Mutating a minibinder against a bacterial PqqD family protein

The target is a bacterial PqqD family protein.

Target sequence: MEVNLNPTEARVNIPGDVLFHELDGEAVLLNLQTGKYFGLDPMGTRIWQYLVEYGSPGTVYNKLLEEYDVDAERLRADLLALVDQLEAHGLIRLDPSLDNHESKA

Starting binder, 81 residues: MEEISEEELRRYADELLREIVEVLRRLREELPPDDKEEYKRILREEARKILERKEGGIRRALGPYYEPLVRAVEVLIERSQ

Here is the predicted structure of the unmutated complex.
Amino acid sequence: MEVNLNPTEARVNIPGDVLFHELDGEAVLLNLQTGKYFGLDPMGTRIWQYLVEYGSPGTVYNKLLEEYDVDAERLRADLLALVDQLEAHGLIRLDPSLDNHESKA
Amino acid sequence: MEEISEEELRRYADELLREIVEVLRRLREELPPDDKEEYKRILREEARKILERKEGGIRRALGPYYEPLVRAVEVLIERSQ
């Protein structure tokens, strides 16, 4: 959090073409425009739902710490890894919220 | 597809996925999984019936989105426990 350009300080934007469907606590994401898809286990599904609701990985991290009795360092690593994978699959975009006066889509 | 806007096509794909998921959820409630592989086989068969309705009309309507949608369904079935 104290490092600038940290993904946990970014704003998450979900492309409008991303579909989300849940079965038995797990889910799939599908971006219709790119054809990319990604499977989510139960924790990943919860992370996705919180990312949609709060738009901030940092806020999502704090929510998960309150909800689960888990190791904080492990949770942060897992959250950031998932955010990286989601961005790599075109399922989210990260916008810097503070660090650049030329914020562009 | 050429006559359907991208927005309408997205809505069609979303509604189709929702229909498939609802069928799969109902099957889980009606057929508790005693054998995980048999359960998955049944789910795949039912999803296939939906996807193959109208002798491939769904494939033609979805065009390039058909294969990603089929893969998304497969992911959901494989993860189903």
């Amino acid at each position: 959090m104290e490092v600038n350009l940290n993904p946990t300080e970014a704003r998450v934007n979900i492309p409008g073409d991303v579909l989300f469907h849940e079965l038995d606590g797990e889910a799939v994401l599908l971006n219709l425009q790119t054809g990319k898809y990604f499977g989510l286990d139960p924790m990943g599904t919860r992370i996705w739902q919180y990312l949609v609701e709060y738009g901030s990985p940092g806020t999502v991290y704090n929510k998960l710490l309150e909800e689960y009795d888990v190791d904080a360092e492990r949770l942060r690593a897992d959250l950031l890894a998932l955010v990286d994978q989601l961005e790599a699959h075109g399922l989210i975009r990260l916008d810097p919220s503070l660090d650049n006066h030329e914020s562009k889509a | 597809m050429e006559e359907i806007s991208e927005e309408e096509l997205r809505r069609y794909a979303d509604e189709l996925l929702r229909e498939i998921v609802e069928v799969l959820r109902r099957l889980r409630e009606e057929l508790p999984p005693d054998d995980k592989e048999e359960y998955k086989r049944i789910l795949r068969e039912e999803a296939r019936k939906i996807l193959e309705r109208k002798e491939g009309g769904i494939r033609r309507a979805l065009g390039p989105y058909y294969e990603p949608l089929v893969r998304a369904v497969e992911v959901l079935i494989e993860r189903s426990q």

Every structure here, and every gain or loss in binding, is computed rather than measured.

The modeled complex suggests that L24→Y greatly loosens binding relative to the starting binder, which serves as the template, the best design so far. The binder's L24, on helix 1, rests against target L23. With tyrosine there, no reliable bound arrangement emerges. The larger, rigid ring with its polar hydroxyl probably fits poorly where two leucines met. The template keeps L24.

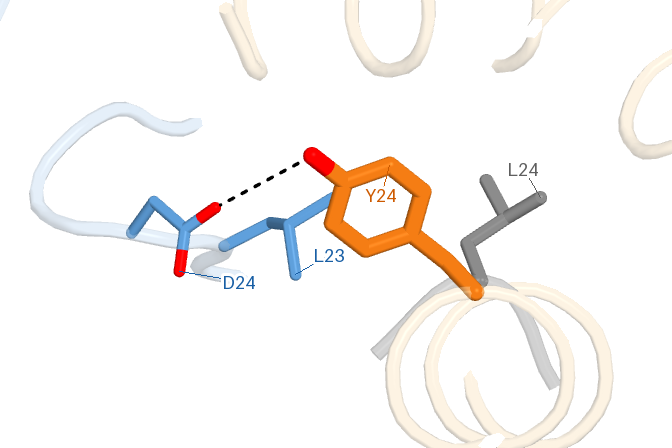
L24→Y beside target L23 and D24, with the old side chain gray, the new one orange and target residues blue. Here and below, any dashes link polar atoms that lie close in one sampled model; the text goes by what most predictions agree on, which may be fewer bonds.

Computationally, the binder carrying L76→A and R79→H binds far less favorably than the template. On helix 3, L76 lies against target A27 and V28, while R79 forms a salt bridge with target E26 and touches G39 and L40. Alanine removes most of a hydrophobic side chain, and histidine is shorter than arginine and usually uncharged. Either could explain the uncertain docking, and neither is kept.

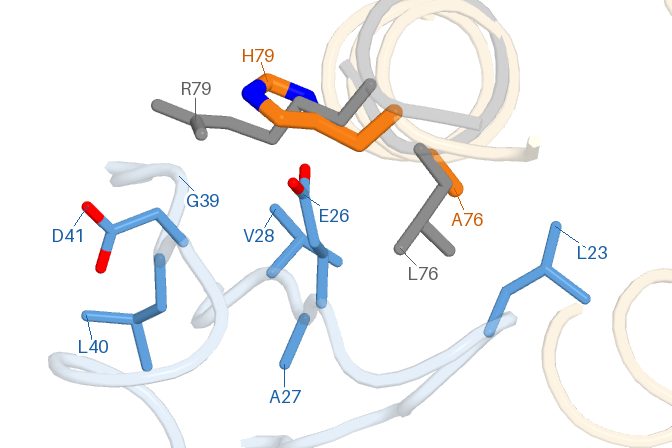
L76→A and R79→H overlaid on the template's pose, near target E26, A27, V28, G39 and L40.

As a variant of the template, L17→R is predicted to be a much weaker binder. L17 sits on helix 1 against target L19 and H21. Arginine brings a charge into this largely nonpolar contact, likely at a high cost in shedding water, and the binder no longer takes up a well-defined position. L17 stays.

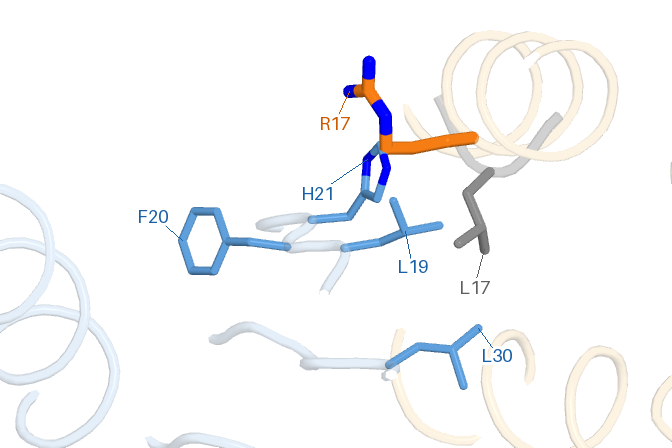
L17→R overlaid on the template's pose, with target L19, F20, H21 and L30.

Introduced together, Y65→S and L76→T are a large setback for predicted binding. Both lie on helix 3, where Y65 covers target L32 and Q33 and L76 meets target A27 and V28. The replacements are smaller and more polar, and less suited to a helix. Lost hydrophobic contact may be why the complex cannot be modeled with confidence, though the two effects cannot be separated. Both are dropped.

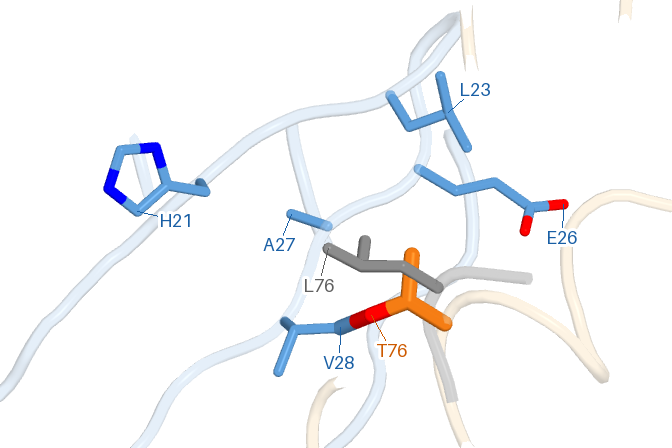
L76→T among target H21, L23, E26, A27 and V28.

The variant with A61→V and R71→Q looks like a better binder than the template in the prediction. Position 61, on helix 3, makes no lasting contact with the target as either alanine or valine. Further along that helix, Q71 leans on target Y37 as R71 did, so this contact does not require a positive charge. The contacts do not explain the gain or show which mutation supplies it. Both enter the template.

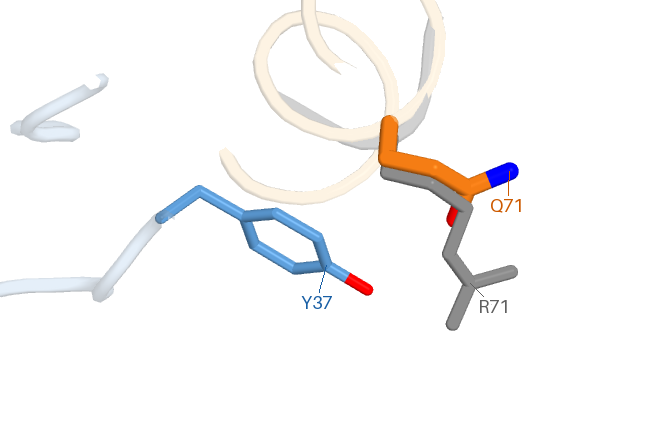
R71→Q next to target Y37.

The model suggests that R28→G with L69→W loosens binding sharply. R28, on helix 1, lies against target D24 and forms a salt bridge with it, while L69, on helix 3, only grazes target L30. Glycine removes the charge pairing and tends to destabilize a helix, and tryptophan may be too bulky for its space. No dependable pose remains to distinguish these possibilities, and the template is unchanged.

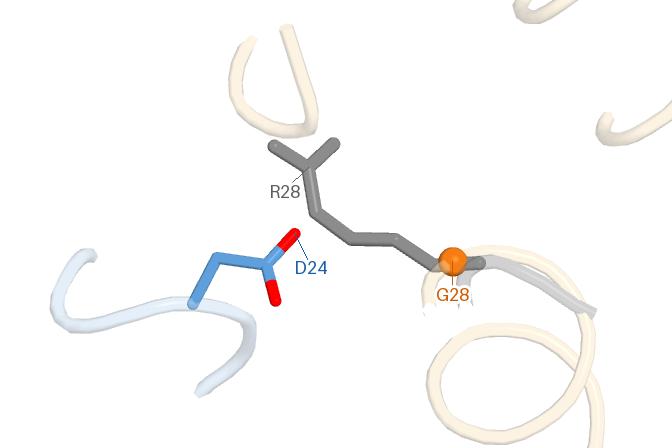
R28→G overlaid on the template's pose, with target D24.

Computationally, the binder carrying L69→F alone binds less favorably than the template. Phenylalanine makes fuller contact with target L30 than leucine did, and the binder's R18 now settles against target H21, but the binder's L17 loses its contact with target L19. A larger residue on helix 3 may shift how helix 1 sits, so that a local gain costs a more useful contact elsewhere. L69 is retained.

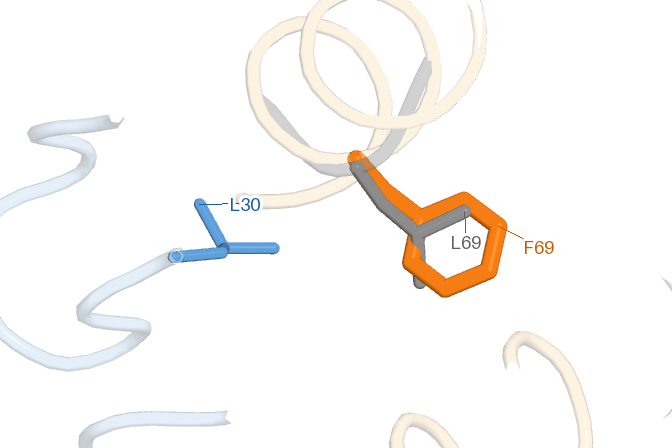
L69→F next to target L30.

The variant combining D14→I and Q71→K is predicted to be a far weaker binder than the template. On helix 1, D14 touches target L19 and hydrogen-bonds with target H21, including its backbone. An isoleucine side chain cannot make such bonds, a plausible cause of the poorly defined complex. Lysine, replacing Q71 beside target Y37, resembles the arginine that once sat there, which makes D14→I the likelier culprit without proving it. Neither is carried forward.

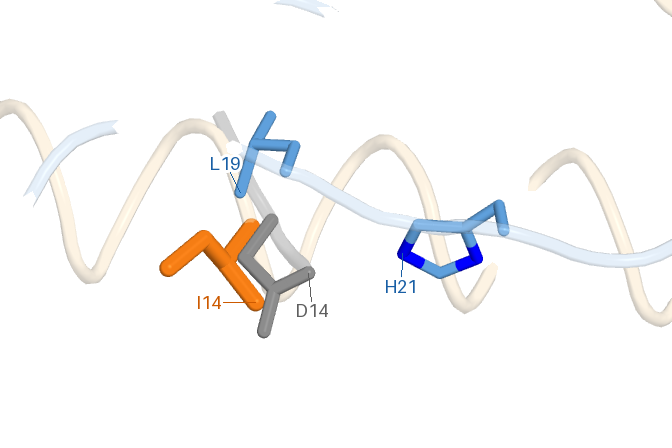
D14→I beside target L19 and H21.

Introduced by itself, L76→Q is a major setback for modeled binding. The leucine's contacts with target A27 and V28 give way to an unresolved pose. Glutamine is similar in size but ends in a polar amide, which these nonpolar side chains cannot satisfy. Position 76 therefore appears to need hydrophobic character, a reading that also fits the earlier alanine and threonine variants. L76 stays.

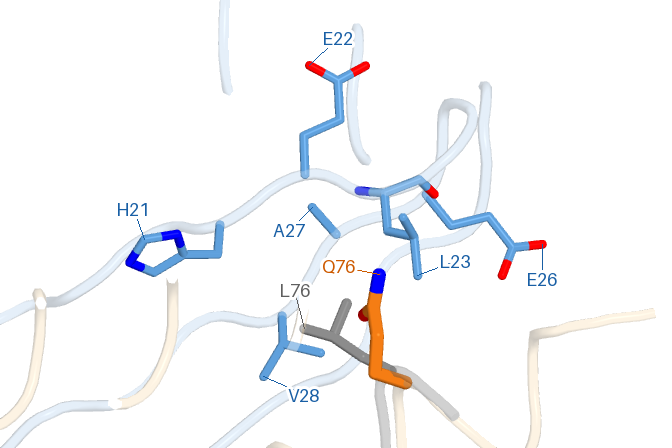
L76→Q surrounded by target H21, E22, L23, E26, A27 and V28.

In the prediction, the R18→V variant looks like a worse binder than the template. R18, on helix 1, just brushes target H21, and valine makes firmer contact with it. However, the binder's L17 loses target L19, and its Y65 loses target Q33. As with L69→F, a closer local contact accompanies the loss of the L17 contact, hinting that the helix is seated less well. R18 is retained.

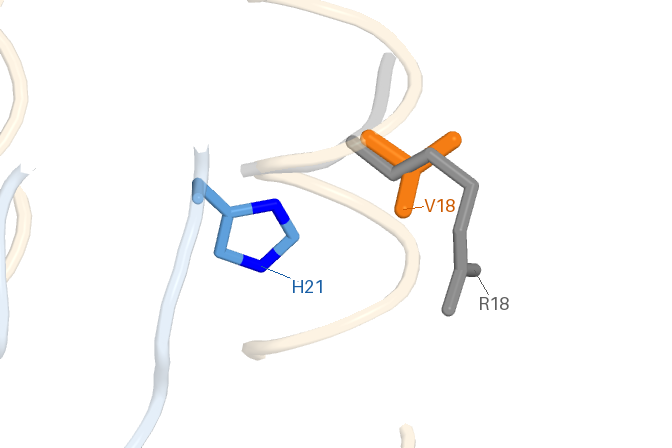
R18→V next to target H21.

The modeled complex suggests that L24→A with R28→E loosens binding severely. Both are on helix 1. Alanine gives up most of the surface that L24 offered target L23, and glutamate puts a negative charge where R28 paired with the equally negative target D24. Lost packing and repulsion could each account for the absence of a clear binding mode. The pair is discarded.

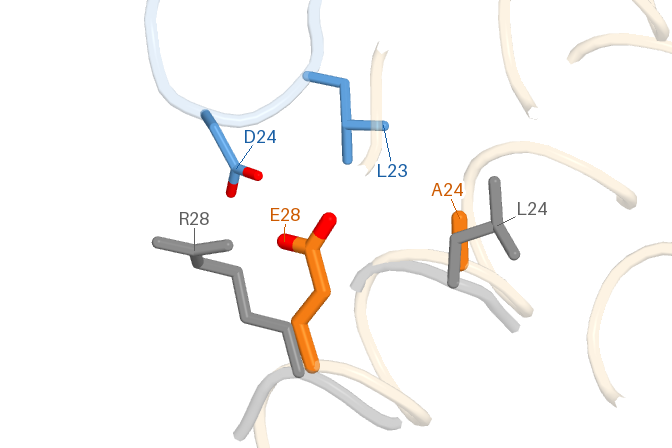
L24→A and R28→E with target L23 and D24.

Computationally, the binder carrying Y65→Q and Q71→A binds more favorably than the template. On helix 3, Q65 keeps the contact with target L32 but lets go of Q33, and A71 still reaches target Y37. Elsewhere, the binder's R10 gains a hydrogen bond to the backbone of target V18, R18 closes on target H21, and R28 shifts its packing from target D24 to L23. The binder's E6 moves away from the like-charged target D17, while A72 loses target V28.

The smaller side chains may let the helices settle more comfortably, though neither mutation can be credited alone. The result also suggests that losing tyrosine was not in itself the trouble with Y65→S and L76→T. Q65 and A71 join the template.

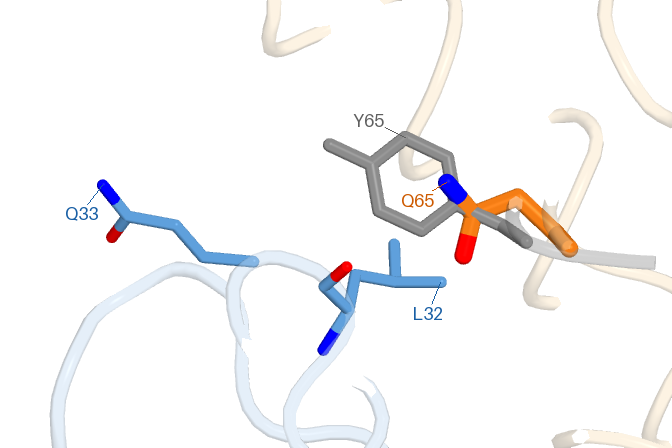
Y65→Q beside target L32 and Q33.

As a variant of this template, A13→Y is expected to be a weaker binder. Position 13, on helix 1, contacts target L32 with either residue, and the binder's Q65 even gains a hydrogen bond to the L32 backbone. The contacts do not account for the decline, although a large ring may be awkward where a methyl group already reaches the target. A13 stays.

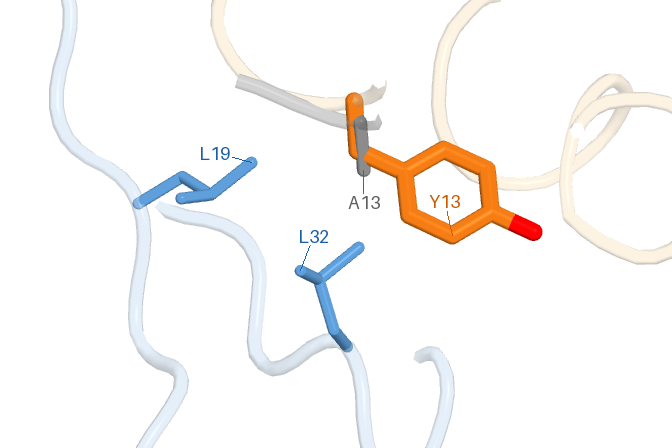
A13→Y near target L19 and L32.

Introduced into this binder, S80→Q is an improvement for predicted binding. The residue lies in the tail just beyond helix 3, and neither serine nor glutamine holds a persistent contact with the target. Glutamine favors helical structure more than serine does and might steady the end of the helix, but the interface itself offers no explanation. Q80 goes into the template.

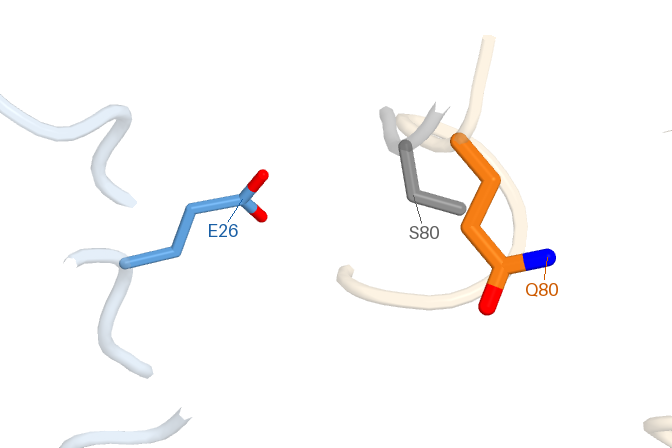
S80→Q with target E26.

The variant with R25→V and R79→H looks like a much worse binder than the template in the model. R25, on helix 1, lies along target L23, and R79, on helix 3, now lies against target G39 and D41. Both mutations shorten a side chain and remove positive charge facing an acidic part of the target, which may be why docking becomes unreliable. R79→H again comes with a second mutation, so its own cost remains unknown. Both arginines stay.

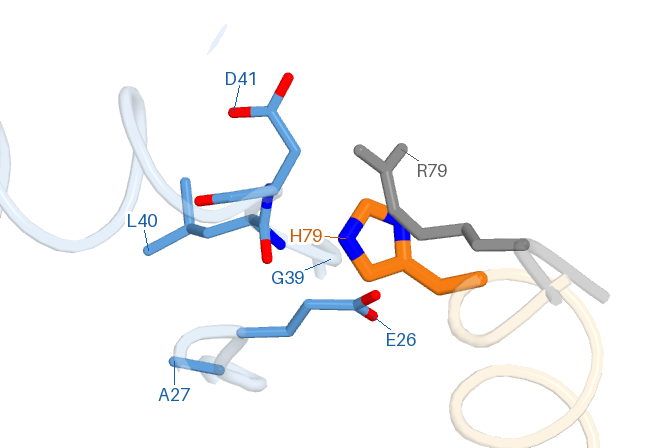
R79→H overlaid on the template's pose, with target E26, A27, G39, L40 and D41.

Modeling suggests that V21→A with L24→K loosens binding greatly. The binder's V21 and L24 sit a turn apart on helix 1, and both press on target L23. Alanine shrinks one side of this hydrophobic contact while lysine adds charge to the other, and no convincing complex results. Target L23 seems to need close-fitting nonpolar neighbors, consistent with the tyrosine and alanine variants at position 24. Neither mutation is kept.

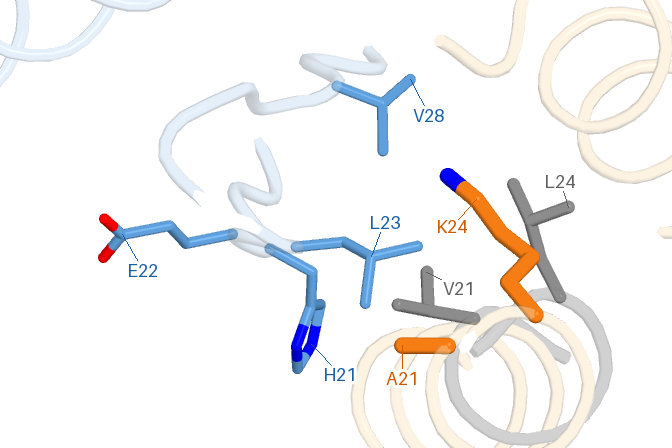
V21→A and L24→K overlaid on the template's pose, with target H21, E22, L23 and V28.

Computationally, the binder carrying P68→K binds far less favorably than the template. P68, on helix 3, fits against target L30 and G35, whereas lysine keeps only G35. The binder's R18 loses target H21, and R28 gives up target L23 and its salt bridge with E26 while packing against D24. New hydrogen bonds, from the binder's R25 to the backbone of target E22 and from Q65 to that of target L32, evidently do not compensate. Proline's compact ring probably suits this close approach better than a long, charged chain. P68 stays.

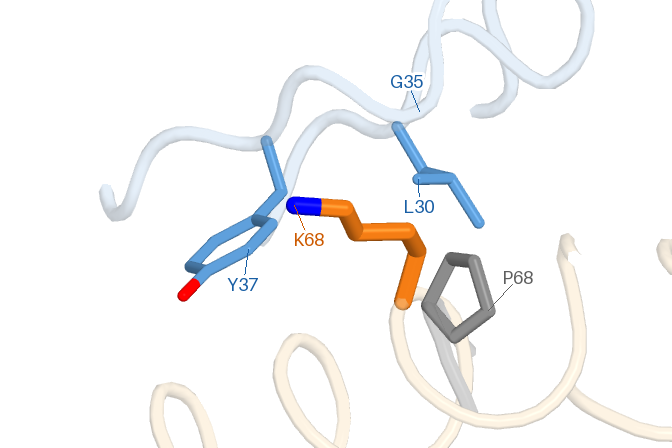
P68→K near target L30, G35 and Y37.

With R10→G and L76→Y, the variant is predicted to be a much weaker binder than the template. R10, on helix 1, hydrogen-bonds to the backbone of target G16 and V18 and lies across L19 and L32, and glycine has no side chain to do either job. On helix 3, tyrosine may crowd the spot where L76 meets target V28. The pose becomes too uncertain to divide the blame, and both mutations are left out.

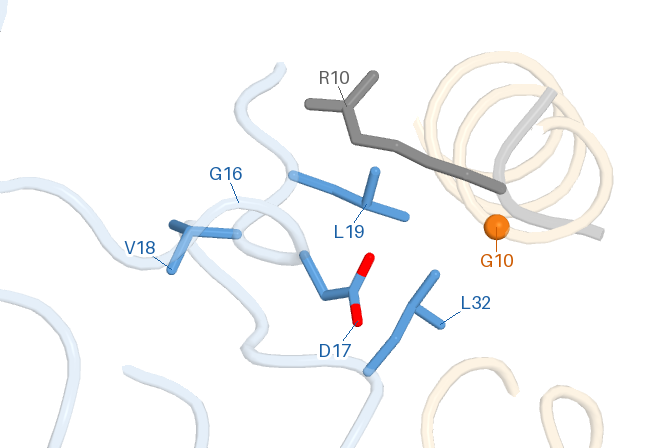
R10→G overlaid on the template's pose, with target G16, D17, V18, L19 and L32.

Introduced together, L17→T and V21→W are a large setback for computed binding. On helix 1, threonine offers target L19 and H21 less nonpolar surface than L17 did, while tryptophan puts a very large ring where V21 met target L23. A gap at one site, crowding at the other, or both could explain the lack of a settled pose. The template is unchanged.

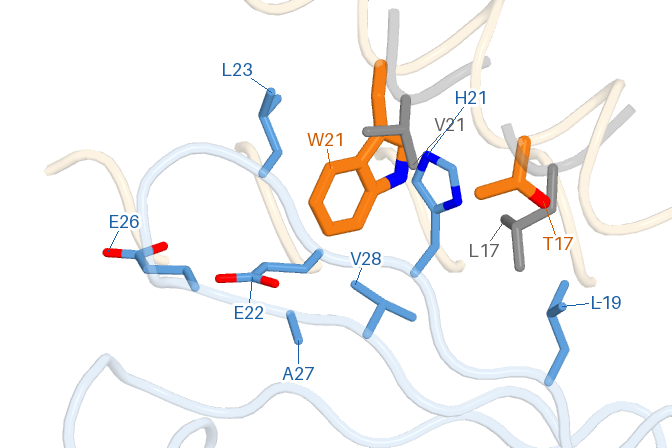
L17→T and V21→W overlaid among target L19, H21, E22, L23 and V28.

The best design overall is the template carrying A61→V, Y65→Q, R71→A (by way of glutamine) and S80→Q. It is predicted to bind far better than the starting binder, and its interface is modeled with confidence.

Final binder: MEEISEEELRRYADELLREIVEVLRRLREELPPDDKEEYKRILREEARKILERKEGGIRRVLGPQYEPLVAAVEVLIERQQ

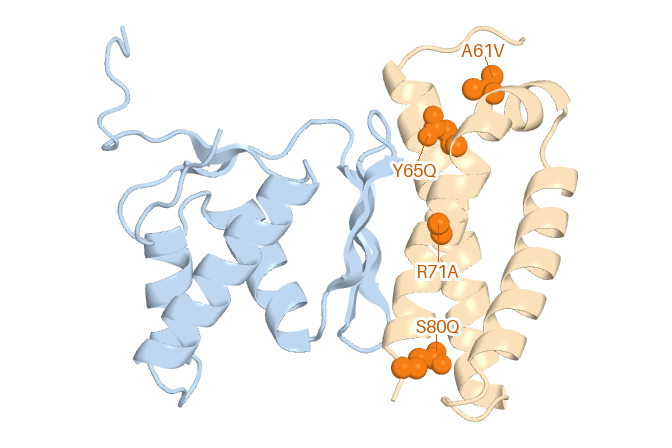
The whole final complex, with the target pale blue, the binder pale orange and the side chains that differ from the start as orange spheres.

The predictions favor a binder that covers the exposed strands of this target with medium-sized aliphatic side chains. Binder L17 meets target L19 and H21, binder V21 and L24 meet target L23, and binder L76 meets target V28. Single mutations support leucine at 17, 24 and 76, while the case for V21 rests on paired mutations. Where the helices come close to the target, compact residues are favored: A13 at target L32 and P68 at target L30 and G35. Leucine is preferred to phenylalanine at 69, and binder A71, A72 and V75 together meet target Y37.

Around this core, the predictions favor polar side chains with suitable partners, although this evidence also comes mainly from paired mutations. Binder R10 bonds to the backbone of target G16 and V18, binder D14 bonds to target H21, and binder R28 pairs with target D24 and E26. Binder R18, R25 and R79 lie against target H21, L23 and G39/D41, respectively, and glutamine serves at 65 beside target L32. V61 and Q80 accompany predicted gains without any steady target contact.

The changes to avoid, by these predictions, are charged or polar groups at the core leucines, bulky aromatics at snug positions, and the removal or reversal of positive charge facing the target's acidic residues. An added contact is not enough to make a design better, since several variants gain one and are still predicted to bind less well.